Researcher: A glycine, the one residue with no side chain, sits just before a pair of methionines in a helical stretch of our target, a DUF3303 domain-containing protein from Chloroflexota. The binder is a nanobody, numbered sequentially along its chain rather than by an antibody scheme.

The target sequence is: MPKYFMTWEVDPTRVPIDLKERSALWSGMMEMIKQQMKDGTTTEWGSFVGEAKGYSIGEQSEKELVKTLQQYYPYVTFEVHRVMTVDEMVEVIKSLGE

The starting nanobody is: QVQLVESGGGLVQSGDSLRLSCTASGRDFSPSTMGWYRQAPGKRRELVADINFLGRTNYADSVKGRFTISRDNTKDTVYLQMNSLKPEDTAVYYCNAKFYLEGLEYWGKGTQVTVSS

Folding the sequences together gives this model.
Amino acid sequence: MPKYFMTWEVDPTRVPIDLKERSALWSGMMEMIKQQMKDGTTTEWGSFVGEAKGYSIGEQSEKELVKTLQQYYPYVTFEVHRVMTVDEMVEVIKSLGE
Amino acid sequence: QVQLVESGGGLVQSGDSLRLSCTASGRDFSPSTMGWYRQAPGKRRELVADINFLGRTNYADSVKGRFTISRDNTKDTVYLQMNSLKPEDTAVYYCNAKFYLEGLEYWGKGTQVTVSS
């Protein structure tokens, strides 16, 4: 299963001005993140202290990752990096010597 | 005093449509994942459809293209539009709401849907 490191950032121009609406939006997003962590598609999630941005690490197919991220449109933008593990890199390096 | 109340069940003929409603009360359900499960006699309860806070839906394969889930968070209400009903859809349909942060799950008492051939 492909592994990703990504950062997320809240788009402040899309955030409701009304505090109750904004709180409901955040609570709902936290529920969604918790579900993703429970089902294993997100393995780590963090918010940078004092910022409207953070990171997550997870495993999904590219198609499913796009669907997962689209749920947060237009409130949150993502920078996505598909990553290779140490073991995967070792396999690549061994193949260079063949 | 949290309560989920289903309505809209009944007896219909094959090919008919029904719309189920579930109204939740006793707390704010807007952040929850709400959905419908069904249980036919002698069968395990199975997911029919669910919908999260921002509107992402999941459907059982057996109902894709025929059923549509939607929600109205201003009323804490979830709907299931059931089109092209089949006798195999006969079951008690249960409303469900999950709060993953708290590990809490709420169930309605269910509404009977019976589809005659």

Modeller: All the structures and effects on binding are computed, and none has been tested by experiment. The starting design is the current lead, although it has no reliable placement on the target.

Researcher: What does Y100S do in the nanobody's CDR3 loop?

Modeller: It ranks lower than the start. A large aromatic ring gives way to a small hydroxyl side chain, but neither design docks convincingly, so contacts cannot explain the result.

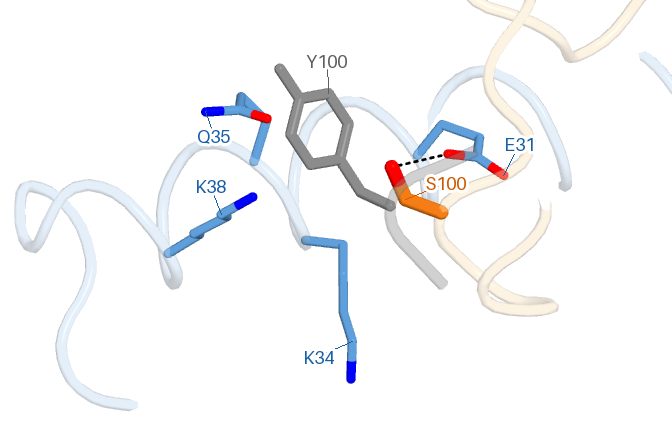
Y100S is shown with target Glu31, Lys34, Gln35 and Lys38, with the old side chain gray, the new one orange and target residues blue. In every panel, a dashed line is a polar contact in that particular model; the text goes by what most predictions agree on, which may be fewer bonds.

Researcher: And P31S, in CDR1?

Modeller: That variant scores below the start. Replacing proline generally loosens a loop's backbone, though with the placement still uncertain I cannot say that this is the cause.

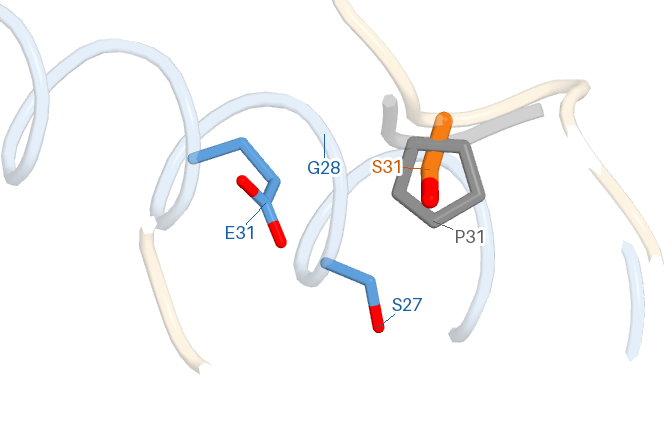
P31S is shown with target Ser27, Gly28 and Glu31.

Researcher: How does F53L fare in CDR2?

Modeller: It is predicted to bind more weakly. Leucine keeps the position hydrophobic but gives up the flat ring, and no dependable pose emerges.

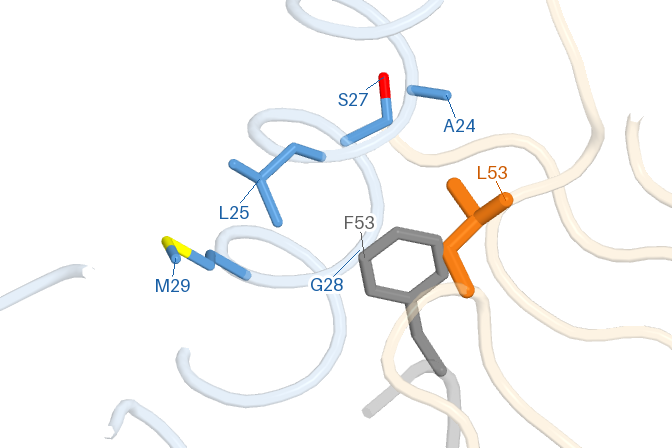
F53L is shown with target Ala24, Leu25, Ser27, Gly28 and Met29.

Researcher: What about T33V in CDR1, with N52R and R56L in CDR2?

Modeller: Together they rank lower. They remove a hydroxyl and move a positive charge along CDR2, leaving the binding mode unresolved and their separate effects unknown.

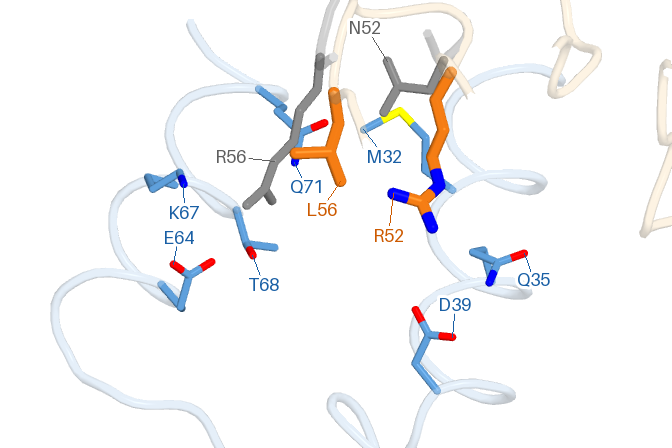
N52R and R56L are shown with target residues including Met32, Gln35, Asp39 and Gln71.

Researcher: Suppose S30N in CDR1 is paired with L101F in CDR3?

Modeller: The pair is predicted to diminish binding. Both side chains grow, one into an amide and one into a ring, yet the nanobody still finds no definite place.

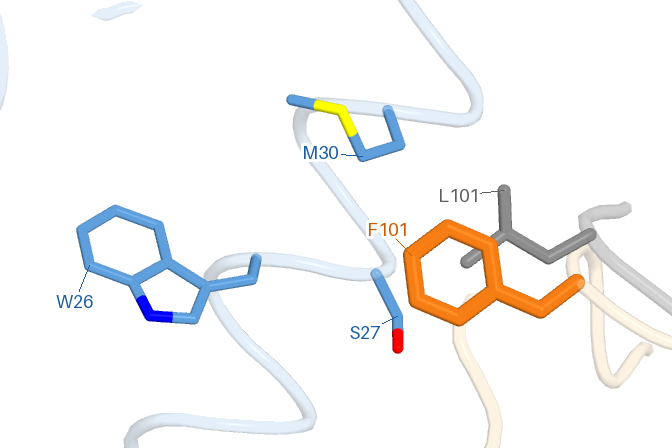
L101F is shown with target Trp26, Ser27 and Met30, with the old binder laid onto the new pose.

Researcher: And S30R with L54Y in CDR2?

Modeller: This variant scores below the start. It adds a long cation and an aromatic hydroxyl, but there are no trustworthy contacts to interpret.

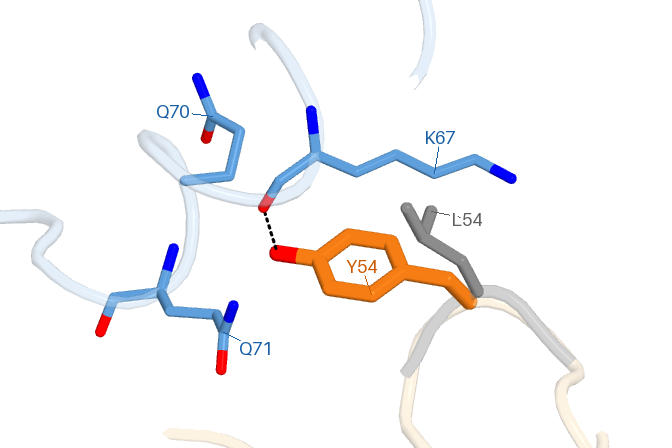
L54Y is shown with target Lys67, Gln70 and Gln71, with the old binder laid onto the new pose.

Researcher: What happens with N52T alone?

Modeller: It ranks lower. Threonine is polar like asparagine but branches closer to the CDR2 backbone. The docking remains too uncertain to give a reason.

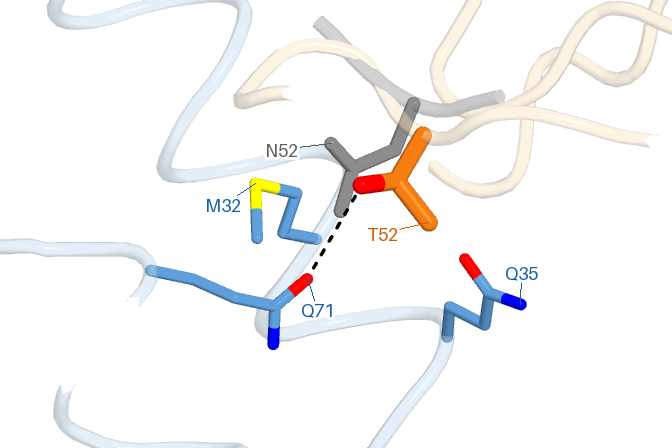
N52T is shown with target Met32, Gln35 and Gln71.

Researcher: How about Y100L?

Modeller: It is predicted to bind more weakly. A purely aliphatic side chain at this CDR3 position does not settle the pose, and the start remains the current lead.

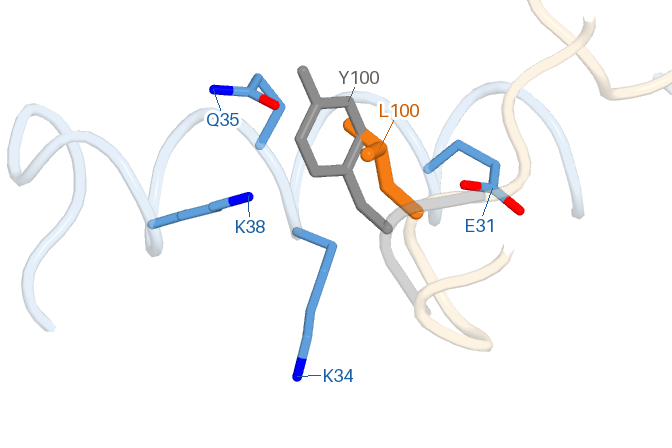
Y100L is shown with target Glu31, Lys34, Gln35 and Lys38.

Researcher: What does L101I do next door?

Modeller: It is predicted to boost binding and becomes the current lead. A credible pose appears, in which Ile101 rests against the target's Met30, Glu31 and Lys34 and its backbone hydrogen-bonds to Glu31. Isoleucine has the same atoms as leucine but branches nearer the backbone. That shape may steady the loop while offering a nonpolar surface to the methionine.

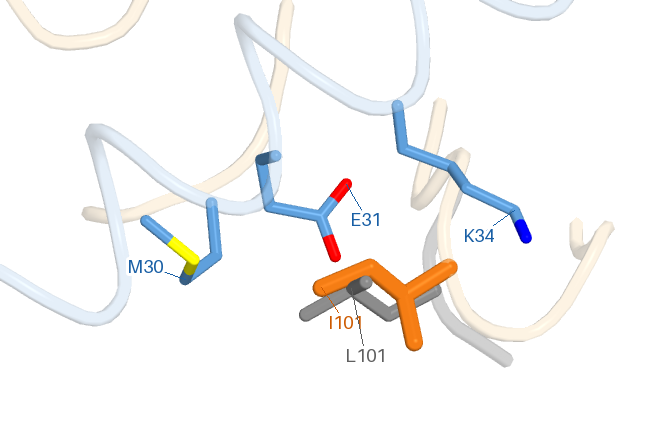
L101I is shown with target Met30, Glu31 and Lys34.

Researcher: From there, what about P31Q, N52T and L54Q?

Modeller: The variant ranks far lower and loses the defined pose. In the current lead, the nanobody's Pro31 only grazes the target, Asn52 touches target Met32 and hydrogen-bonds to Gln71, and Leu54 lies against target Met29 and Met32. Shortening the reach of position 52 or putting a polar amide among methionines could be costly, but the changes are not separated.

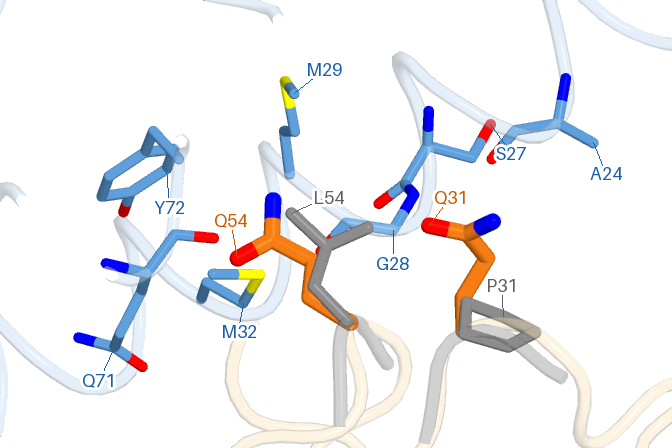
L54Q and P31Q are shown with target residues including Gly28, Met29 and Met32, with the variant laid onto the earlier design's pose.

Researcher: And F53Y, Y100F and I101L together?

Modeller: They score far below the current lead, and the placement becomes unreliable. The nanobody's Phe53 had covered target Leu25, Gly28 and Met32, a nonpolar patch that may not welcome a hydroxyl. Its Tyr100 had lain along target Lys34, Gln35 and Lys38, making a hydrogen bond to Gln35 that phenylalanine's side chain cannot. Reversing the helpful change at 101 may also contribute.

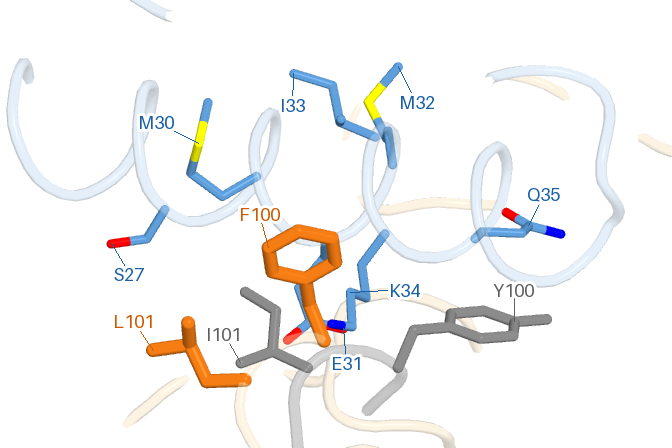
Y100F and I101L are shown with target residues including Met30, Glu31, Lys34 and Gln35, with the variant laid onto the earlier design's pose.

Researcher: What comes of F99N, Y100S and E102L, all in CDR3?

Modeller: This variant is predicted to bind far more tightly and becomes the current lead. The pose shifts. Phe99 had leaned on target Glu31, whereas Asn99 hydrogen-bonds to target Ser27. Ser100 gives up tyrosine's contacts with Lys34, Gln35 and Lys38, keeps the backbone bond to Glu31 and adds a side-chain bond to it. Leu102 just brushes target Ser23, where Glu102 had no lasting partner.

Elsewhere, the nanobody's Ser30 reaches target Lys20, and its Ser32 meets Ser27 and hydrogen-bonds to Glu31. Its Asn52 lets go of Met32 and Gln71, and Phe53 leaves Gly28. Small polar groups plausibly let the loops sit closer to the helix. Y100S alone ranked lower in the starting design, so any benefit from it seems to depend on its neighbors.

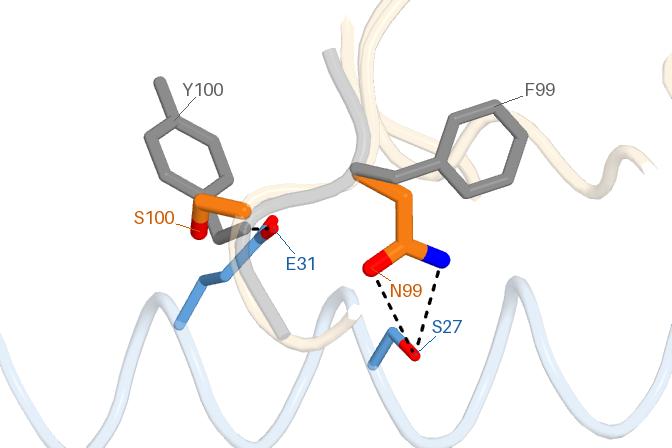
Y100S and F99N are shown with target Ser27 and Glu31, with the old binder laid onto the new pose.

Researcher: How do F53L and R56Q fare on this background?

Modeller: They rank far lower, with no convincing pose. In the current lead, Phe53 spans the target's Pro16, Glu21, Ala24 and Leu25, while Arg56 lies against its Met32 and Gln71 and hydrogen-bonds to Gln71. Both replacements are smaller and may fall short of those partners.

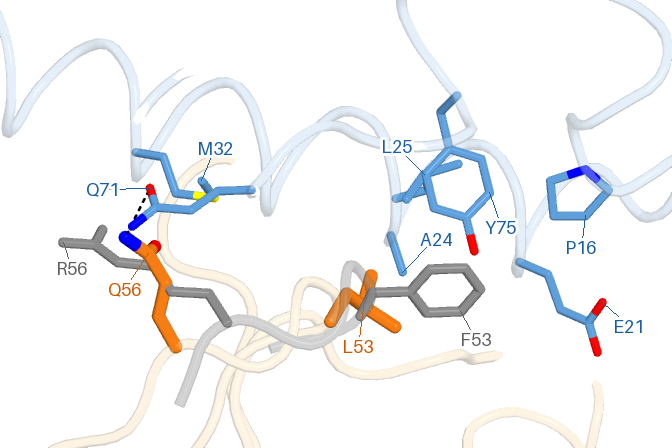
F53L and R56Q are shown with target residues including Pro16, Leu25, Met32 and Gln71.

Researcher: What if R56Q comes with L54D instead?

Modeller: That pair is predicted to diminish binding greatly, and the docking is again uncertain. Leu54 nestles among the target's Leu25, Gly28, Met29, Met32, Tyr72 and Tyr75. Burying a carboxylate in such an oily hollow should be expensive, although R56Q could share the blame.

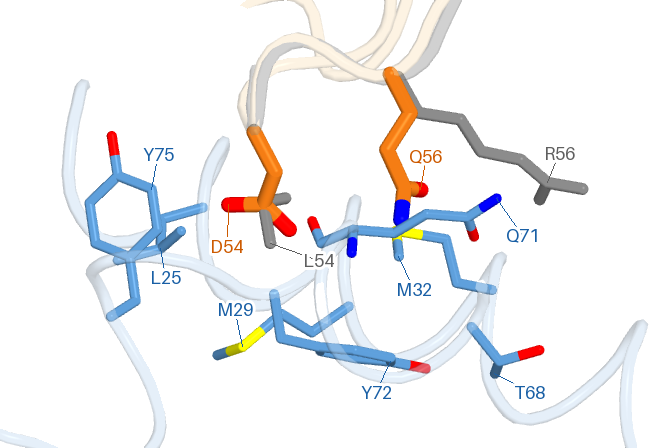
L54D and R56Q are shown with target residues including Leu25, Met29, Met32 and Gln71, with the variant laid onto the earlier design's pose.

Researcher: And S32Y in CDR1?

Modeller: It scores far below the current lead. The nanobody's Ser32 sits against target Ser27 and hydrogen-bonds to Glu31, and with tyrosine the pose no longer holds. Tyrosine also has a hydroxyl, but carries it on a ring that probably cannot fit so close to the helix.

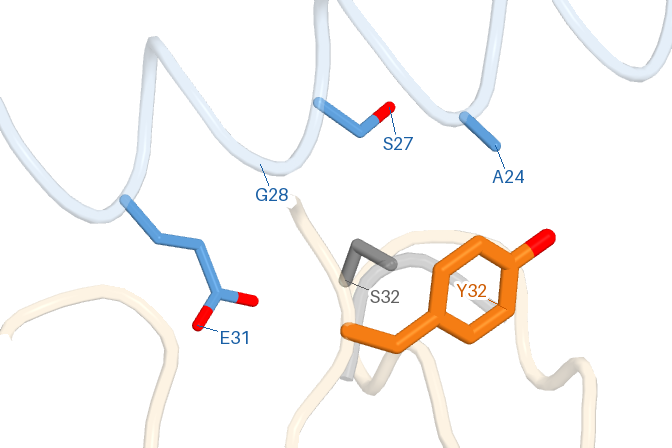
S32Y is shown with target Ala24, Ser27, Gly28 and Glu31.

Researcher: What about K98D and L104D in CDR3?

Modeller: The variant ranks higher and becomes the current lead. Neither original residue has a persistent target contact, and Asp104 has none either. Asp98 comes near target Glu31, where like charges would ordinarily repel. The contacts therefore do not explain the gain, and I cannot assign it to either change.

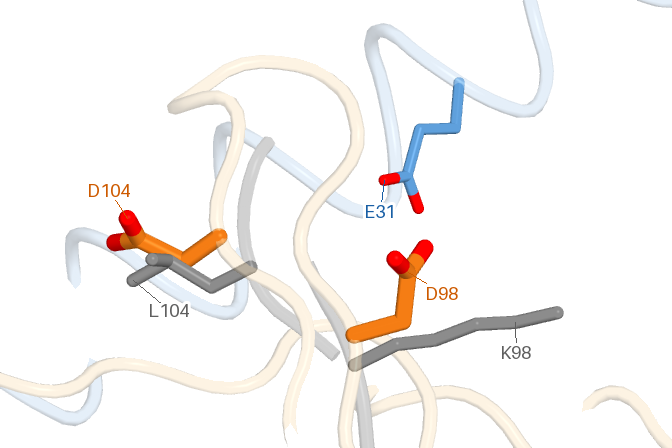
K98D and L104D are shown with target Glu31.

Researcher: What does I101Q do?

Modeller: It is predicted to bind much more weakly. Gln101 keeps isoleucine's partners, target Ser27, Met30 and Glu31, and even adds a hydrogen bond to Lys34. However, the nanobody's Ser30 loses its packing against Ala24, and Ser100 its packing against Glu31. An exposed hydrogen bond competes with water, and apparently does not make up for isoleucine's compact, nonpolar fit.

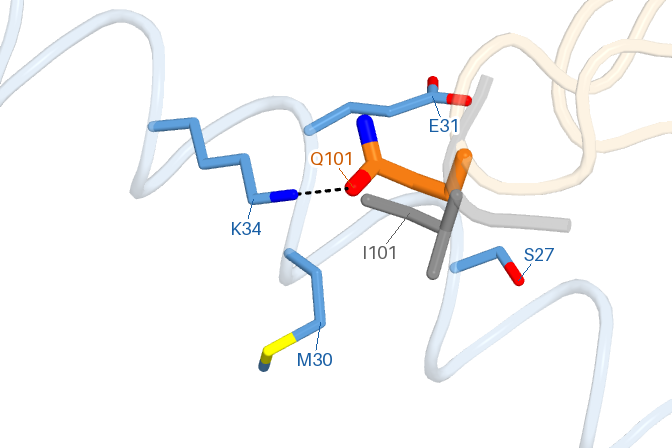
I101Q is shown with target Ser27, Met30, Glu31 and Lys34.

Researcher: And F53L alone, in the current lead?

Modeller: It ranks far lower. Leucine retains target Ala24 but loses Pro16, Glu21 and Leu25. The nanobody's Phe29 also loses a backbone hydrogen bond to target Lys20, its framework Asp76 loses a salt bridge to that lysine, and its Ser30 leaves Ala24. Its Arg27 gains a backbone bond to Lys20, evidently too little. The ring seems to brace this whole end of the interface.

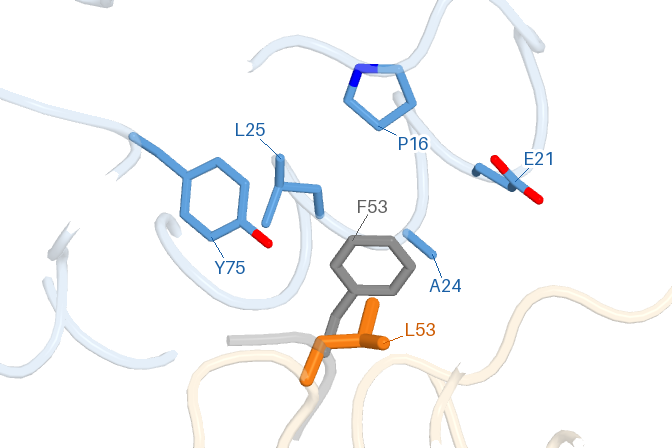
F53L is shown with target Pro16, Glu21, Ala24, Leu25 and Tyr75.

Researcher: How about L54M, S100H and I101V?

Modeller: The combination scores far below the current lead. Met54 keeps most of leucine's partners but loses target Tyr72. His100 retains the backbone bond to target Glu31 but not serine's side-chain bond. Val101 touches the same residues as isoleucine with one carbon fewer. Small losses of fit may add up, though no single change is isolated.

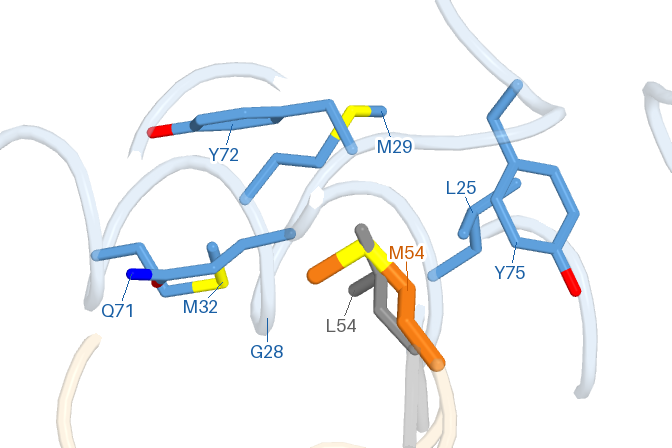
L54M is shown with target residues including Leu25, Met29, Met32, Tyr72 and Tyr75.

Researcher: Which design is best overall?

Modeller: The one carrying K98D, F99N, Y100S, L101I, E102L and L104D, all in CDR3. It ranks far higher than the start and has a confidently predicted interface.

Its sequence is: QVQLVESGGGLVQSGDSLRLSCTASGRDFSPSTMGWYRQAPGKRRELVADINFLGRTNYADSVKGRFTISRDNTKDTVYLQMNSLKPEDTAVYYCNADNSILGDEYWGKGTQVTVSS

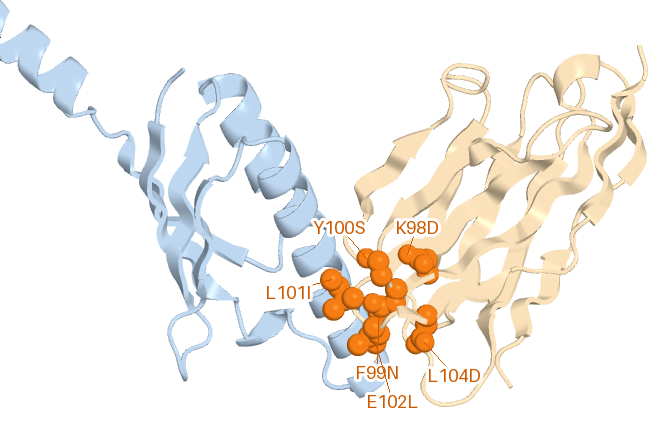
The whole final complex is shown with the target pale blue, the binder pale orange and the side chains that differ from the start as orange spheres.

Researcher: What does this target want from a binder?

Modeller: The predictions favor well-shaped hydrophobic side chains at three binder positions: phenylalanine at 53 over target Pro16, Ala24 and Leu25, leucine at 54 in the methionine and tyrosine hollow around Gly28, and isoleucine at 101 against Met30. They also favor small polar residues along the helix, with the binder's Ser32 and Ser100 bonding to Glu31 and its Asn99 to Ser27. At the edges, the binder's Arg56 holds target Gln71, while its Phe29 backbone, Ser30 and Asp76 engage Lys20.

The models argue against a bulky ring at binder position 32, trading the ring at 53 for leucine, or a polar amide at 101. Polar or charged residues at 54 and a shorter side chain at 56 also look unfavorable, though that evidence comes only from combined changes.